# Mutating a nanobody against a single-strand binding protein

The target is a single-strand binding protein family member from Eubacteriaceae, possibly just one domain of it: MFNVTGYAKVYDLDRNEKFIKCNLSTAKKNKHGEYEYMHWRGRIVGSAVDKMKEINEGDLIKIENAIAENYYVKEKQRAFTSIVIFDLEKHKKKS

The starting binder is a 125-residue nanobody: QVQLVESGGGSVQAGGSLRLSCAASGKMYDVFAMGWFRQAPGKEREGVAALARFGGSTYYADSVKGRFTVSLDNAKNTVYLQMNSLKPEDTALYYCAAAYEFNGYGLSESDVAYWGQGTQVTVSA

Folding the sequences together gives this model.
Amino acid sequence: MFNVTGYAKVYDLDRNEKFIKCNLSTAKKNKHGEYEYMHWRGRIVGSAVDKMKEINEGDLIKIENAIAENYYVKEKQRAFTSIVIFDLEKHKKKS
Amino acid sequence: QVQLVESGGGSVQAGGSLRLSCAASGKMYDVFAMGWFRQAPGKEREGVAALARFGGSTYYADSVKGRFTVSLDNAKNTVYLQMNSLKPEDTALYYCAAAYEFNGYGLSESDVAYWGQGTQVTVSA
Repeated sequence: MFNVTGYAKVYDLDRNEKFIKCNLSTAKKNKHGEYEYMHWRGRIVGSAVDKMKEINEGDLIKIENAIAENYYVKEKQRAFTSIVIFDLEKHKKKS
Repeated sequence: QVQLVESGGGSVQAGGSLRLSCAASGKMYDVFAMGWFRQAPGKEREGVAALARFGGSTYYADSVKGRFTVSLDNAKNTVYLQMNSLKPEDTALYYCAAAYEFNGYGLSESDVAYWGQGTQVTVSA
């Protein structure tokens, strides 16, 4: 099991009663001072869903407890990786 | 499901310009990039241009680099293709594509999650 923590912006929030699907965007600076962006499939579950009630498109979250899940979808003949989030906090972005 | 609705195709004289648009609707959480493919008669479908949705890489096929510009309005979930200095060789059915993944070095059909119906571009000599 790969445990995941860190900061991500959330996009394309698709909420239902049991879980939330989203696009997670992470960034780092390269050696030239330019930002490089990485995108991840996010699935927010359990008690973390309630914490998402005050989270909007483009907000930054701190992922406190998550795992990386790799799964195969037969119809698409393709493996996918999702970040399954069990705990998070809203992060107040400093200006 | 994501639906892709294309517009802007048509006929133009060589040297002319056209602007294609593709509006996406639906649940976009699996879509990391948007872009354009084309298929000319008797040829295989090829990637033309693509870009990552929330910052990052942009790709152009060598045959269109410098003449075509891809852009994205994330607020409208709409990808555009500005086609300048059109040649008869650009005549093709142009498809909007929304992709699961994008590495910045090309857009593979195996990475495409959703396709538009295609819009015809015809460039006469």

Numbering runs sequentially along each chain, with no antibody scheme. No binder here has been made or tested, so all structures and outcomes are predictions.

The site is mostly strand. At the start, binder loops CDR1 and CDR2 meet the target's acidic D12 and D14 and a surface that includes Y11, N23 and H39. CDR3 meets the target's basic R41, K76 and R78, along with F80. Each design mutates the parent, meaning the best binder so far.

## 1. Y29F + G55S

Binder Y29 in CDR1 packs against target D14, K21 and C22, while G55 in CDR2 grazes Y37 and H39. Honestly, this mutant looks like a step backward in predicted binding. It has no reliable pose, so neither the lost hydroxyl nor the added serine can be singled out.

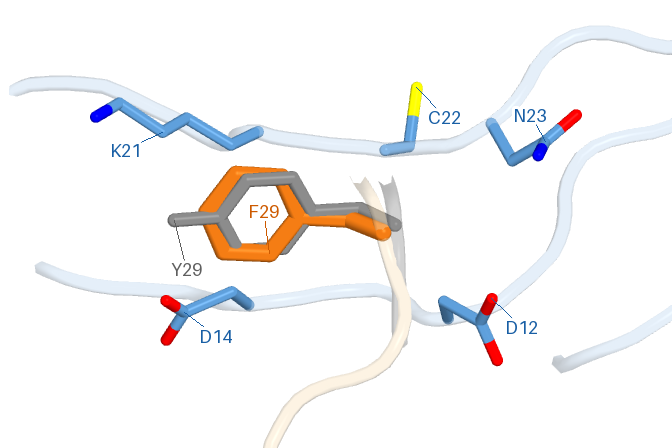
Y29F near target D14, K21 and C22, with the old side chain gray, the new one orange and target residues blue. The close-ups each come from a single predicted structure, whose polar contacts are dashed; a bond that most other predictions lack is treated as absent in the text.

## 2. K27H + F32N

In CDR1, K27 forms a salt bridge with target D14, and F32 lies against N23, H39, W40 and R41. K27H + F32N is a predicted loss for binding. The binder's placement becomes uncertain, perhaps because a positive charge and an aromatic ring disappear together.

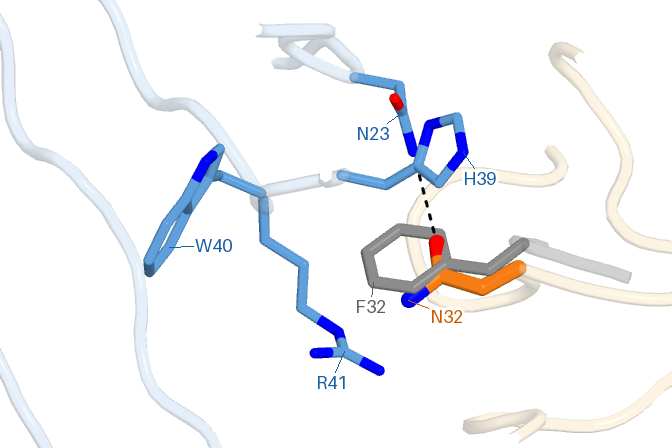
F32N beside target N23, H39, W40 and R41.

## 3. F32A + D111E

F32 again gives up its ring, while D111 in CDR3 starts out paired with target R78. The binder with F32A + D111E roughly matches the parent in predicted affinity and is not kept. A32 touches only target H39, and E111 keeps the salt bridge. Binder Y29 gains packing on target R41, and D30 switches its salt bridge from R41 to K76, adjustments that may offset the missing ring.

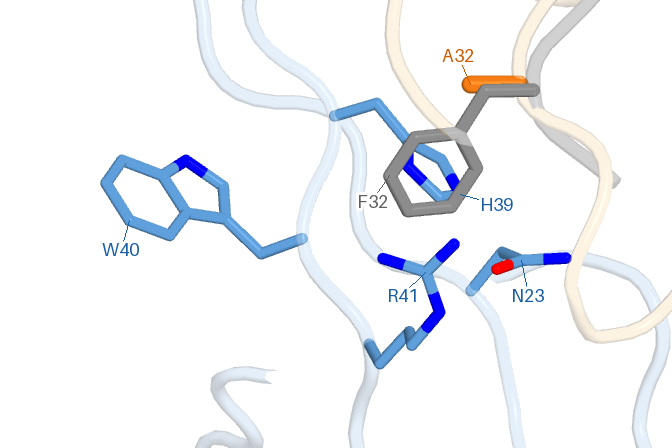
F32A beside target N23, H39, W40 and R41.

## 4. D30S + F54Y

D30 in CDR1 makes a salt bridge to target R41, and F54 in CDR2 rests on Y11, N23 and H39. The predicted effect of D30S + F54Y is a much tighter hold, making this the new parent. S30 hydrogen-bonds to target R41 through both backbone and side chain. Y54 packs on target Y11 and D12 and hydrogen-bonds to D12, while binder R53 gains a backbone bond to H39. Tyrosine plausibly suits a spot where a ring and a carboxylate sit together, though either mutation could contribute.

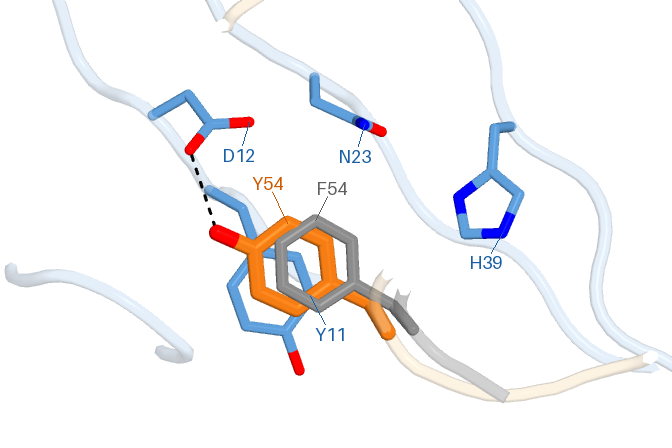
F54Y among target Y11, D12, N23 and H39.

## 5. S30D + F32L

S30 and F32 both contact target R41, with F32 also covering N23, H39 and W40. With the parent as baseline, S30D + F32L sharply lowers predicted affinity. D30 makes salt bridges to target R41 and K76, but L32 reaches only H39, and binder R53 loses its bond to H39. Reduced packing alone is an incomplete explanation, since design 3 tolerates alanine at 32.

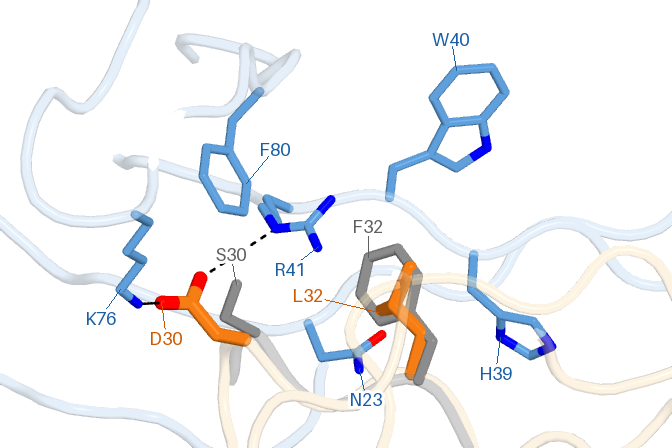
F32L + S30D near target H39, R41 and K76.

## 6. A52V + G56N

In CDR2, A52 only brushes target H39, and G56 only brushes Y37. Where A52V + G56N is made, predicted affinity climbs, and both mutations carry forward. V52 still makes little contact, but N56 packs on target Y37 and hydrogen-bonds to the Y35 backbone. The new amide is the likelier contributor, although it is not tried alone.

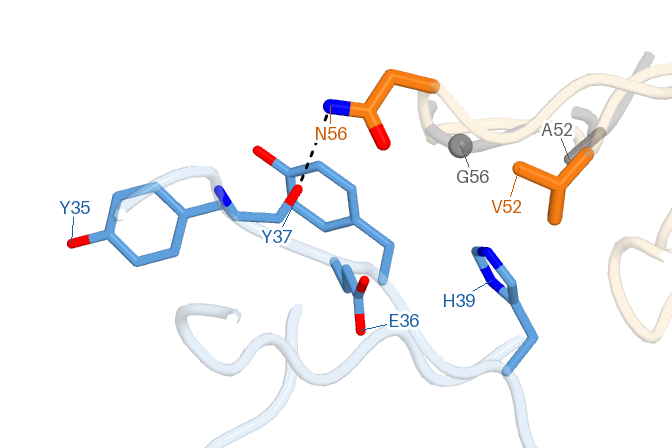
G56N + A52V near target Y35, Y37 and H39.

## 7. Y54Q + D111N

Y54 packs on target Y11 and bonds to D12, while D111 pairs with R78. This mutant looks like a big step backward in modelled binding. Q54 contacts target Y11, S25 and H39 but misses D12, and N111 holds R78 by only a neutral hydrogen bond. Weakening both interactions probably explains the drop.

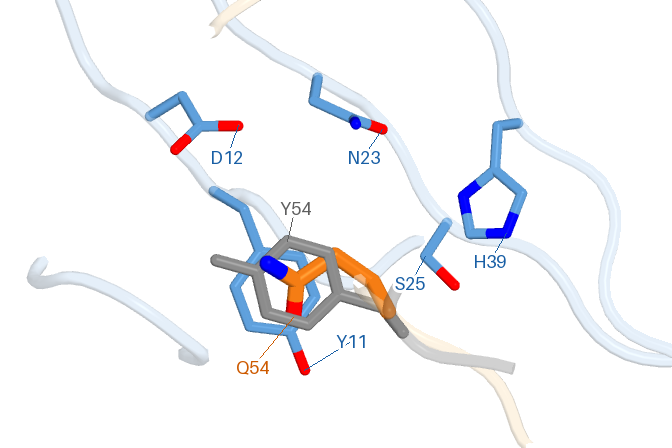
Y54Q among target Y11, D12, S25 and H39.

## 8. Y54R + S110W

Y54 spans target Y11 and D12, whereas S110 in CDR3 hardly reaches R78. Y54R + S110W is a large predicted loss for binding. R54 keeps target Y11 and forms a salt bridge with D12, W110 adds no real contact, and binder F32 loses N23. Charge pairing may be a poor substitute for tyrosine's shape, though the bulky tryptophan could also be responsible.

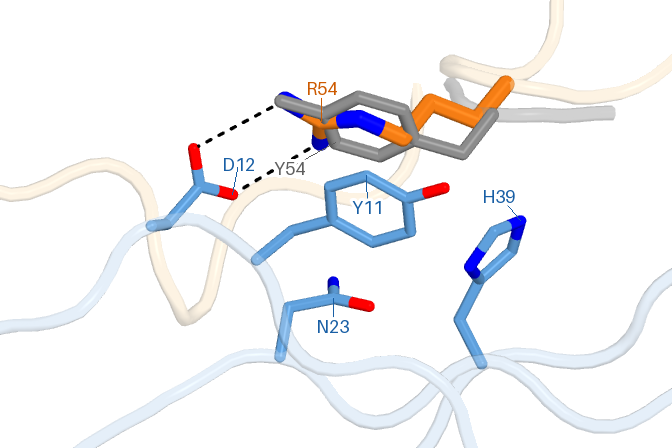
Y54R beside target Y11 and D12.

## 9. Y54R + Y100T

The same change at Y54 now accompanies one in CDR3, where Y100 packs on target K76, R78 and F80 and hydrogen-bonds to K76 and R41. This binder is predicted to underperform the parent badly. R54 again pairs with target D12, but T100 retains only its backbone bond to R41. Threonine seems too short to fill the ring's place.

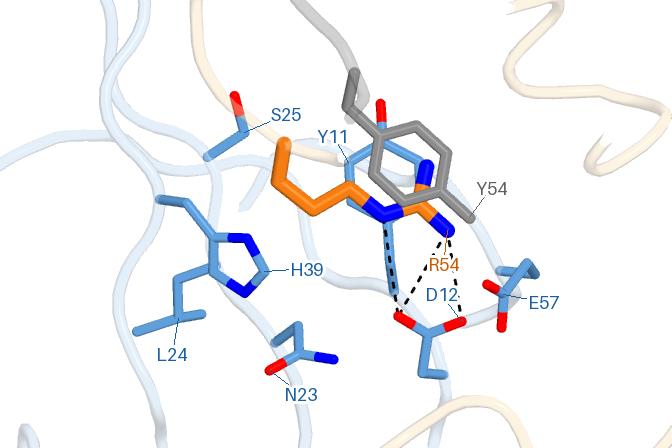
Y54R near target Y11, D12, S25 and H39.

## 10. Y29E + R53E

Y29 lies against target D14, K21 and C22, while R53 in CDR2 pairs with D12 and bonds to H39. The predicted effect is a far looser hold. No dependable pose emerges, but repulsion is a reasonable guess, as both glutamates would face target aspartates.

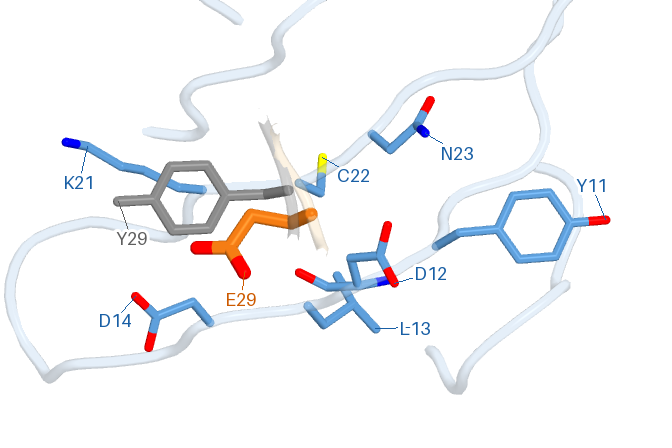
Y29E, laid onto the parent's pose, near target D14, K21 and C22.

## 11. M28R + S30W

M28 in CDR1 packs on target D12, and S30 bonds to R41. M28R + S30W keeps predicted affinity near baseline, so the parent stays. R28 makes a salt bridge to target D12, and W30 spreads over R41, Y71, V73, K76 and F80. Binder Y29 and F32 each lose some of their original packing, which may cancel those gains.

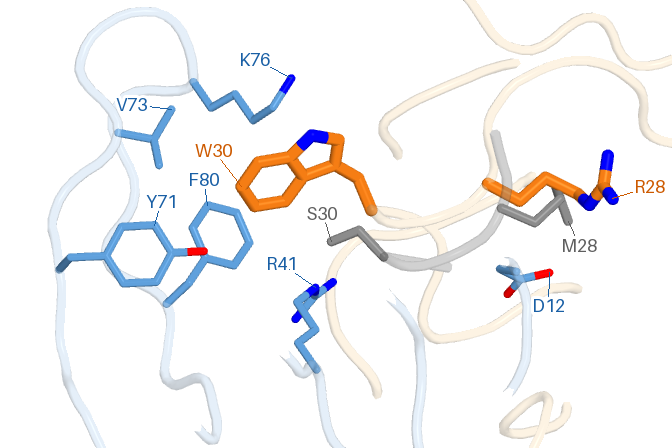
S30W + M28R near target D12, R41, Y71, V73, K76 and F80.

## 12. Y54F + Y100F

These tyrosines hydrogen-bond to target D12 and K76, respectively. Where both become phenylalanine, predicted affinity falls steeply. Both bonds vanish: F54 settles against target Y11, N23, S25 and H39, and F100 packs only on F80. The hydroxyls may help position the rings, though their separate contributions are unresolved.

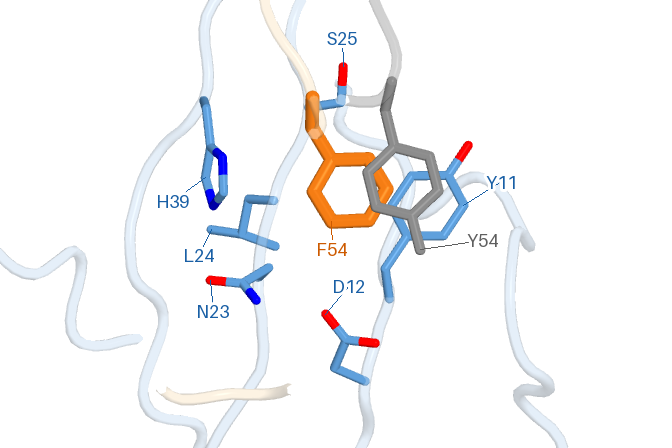
Y54F among target Y11, D12, N23, S25 and H39.

## 13. F32Y + Y54G

F32 covers the patch around target H39 and W40, and Y54 engages Y11 and D12. Honestly, this mutant looks much worse in predicted binding. Its pose cannot be trusted. Glycine removes the whole side chain at 54, a plausible cause that leaves the effect of Y32 unknown.

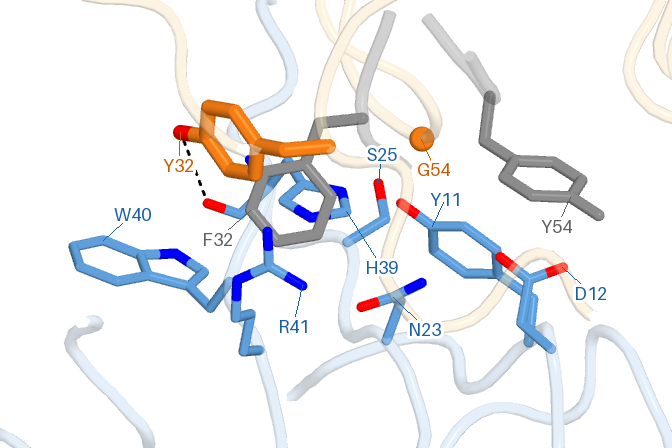
Y54G + F32Y near target Y11, D12, H39 and W40.

## 14. S30E + A33G

S30 hydrogen-bonds to target R41, while its CDR1 neighbor A33 has no steady target contact. S30E + A33G is a predicted gain for binding and becomes the parent. E30 keeps only the backbone bond to target R41, and G33 remains out of contact. The contacts do not explain the improvement.

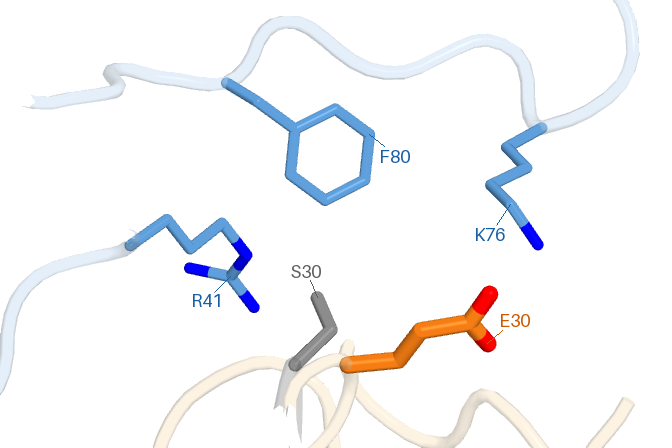
S30E near target R41, K76 and F80.

## 15. N56L + Y100E

N56 engages target Y35 and Y37, and Y100 nestles against K76, R78 and F80. The binder with N56L + Y100E falls far short of the parent in predicted affinity. No convincing pose is found. Leucine cannot make the amide's hydrogen bond, and glutamate, despite the nearby positive charges, probably cannot replace aromatic packing.

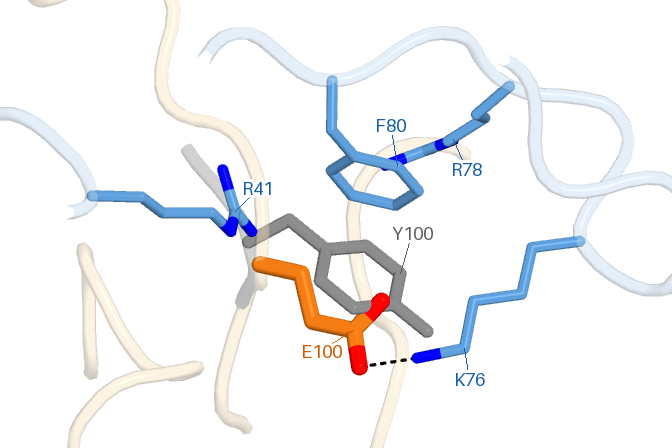
Y100E near target R41, K76, R78 and F80.

## 16. K27N + Y54L

K27 pairs with target D14, and Y54 contacts Y11 and D12. The computed effect of K27N + Y54L is a much looser hold. N27 barely reaches either target aspartate, and L54 lies on Y11, N23 and H39 without bonding to D12. Binder M28 and Y29 also lose their aspartate contacts, suggesting a weaker grip on this whole acidic loop.

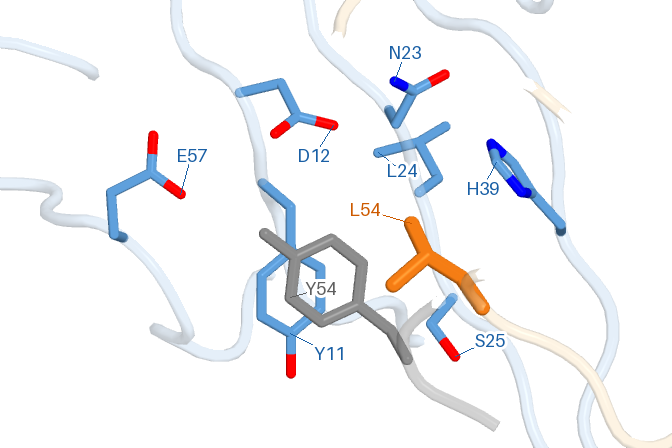
Y54L near target Y11, D12, N23 and H39.

## 17. Y29F + Y100F

Y29 packs on target D14, K21 and C22, while Y100 packs around K76 and hydrogen-bonds to it. Relative to the parent, Y29F + Y100F greatly lowers predicted affinity. Both rings keep their packing, but the bond to target K76 disappears, and binder Y54 loses its packing on D12. The lost bond is a likely factor, although Y29F also appears in the weaker design 1.

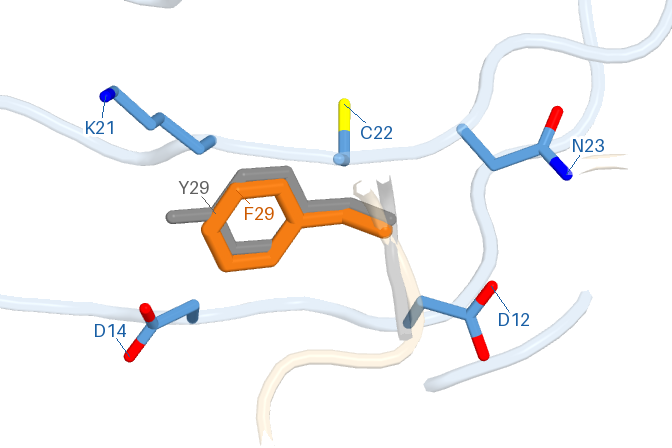
Y29F beside target D14, K21 and C22.

## What this target wants

Design 14 is the best overall, with a confidently modelled interface and far better predicted binding than the start. It carries D30E + A33G + A52V + F54Y + G56N: QVQLVESGGGSVQAGGSLRLSCAASGKMYEVFGMGWFRQAPGKEREGVAALVRYGNSTYYADSVKGRFTVSLDNAKNTVYLQMNSLKPEDTALYYCAAAYEFNGYGLSESDVAYWGQGTQVTVSA

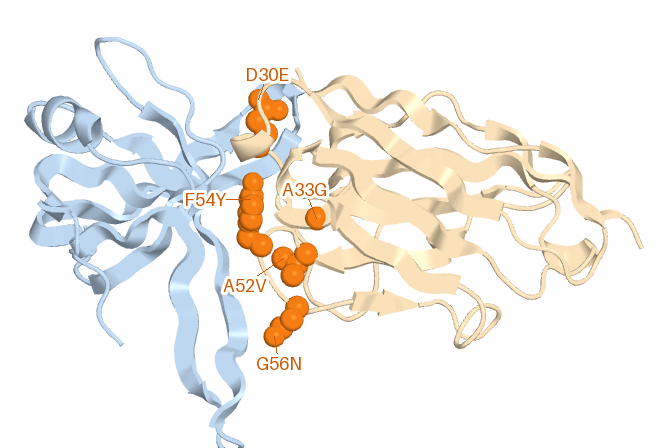
The final complex, with the target pale blue, the binder pale orange and side chains that differ from the start as orange spheres.

The predictions favor tyrosines that both pack and hydrogen-bond: binder Y54 at target Y11 and D12, and binder Y100 at target K76, R78 and F80. Every design that replaces either tyrosine fares far worse, although mutations always come in pairs, so individual credit remains an inference.

They also favor complementary charges, with binder K27 and R53 facing target D14 and D12, and an acid at binder 111 facing target R78. Binder Y29 is worth keeping against target K21 and C22, as is N56 beside Y35 and Y37. Position 30 accepts varied side chains while its backbone holds target R41. Phenylalanine is the safest choice at binder 32, though alanine is tolerated in one pairing.

The predictions argue against placing acids opposite the target's aspartates, stripping the tyrosine hydroxyls, or assuming that an extra salt bridge or a larger side chain will tighten binding.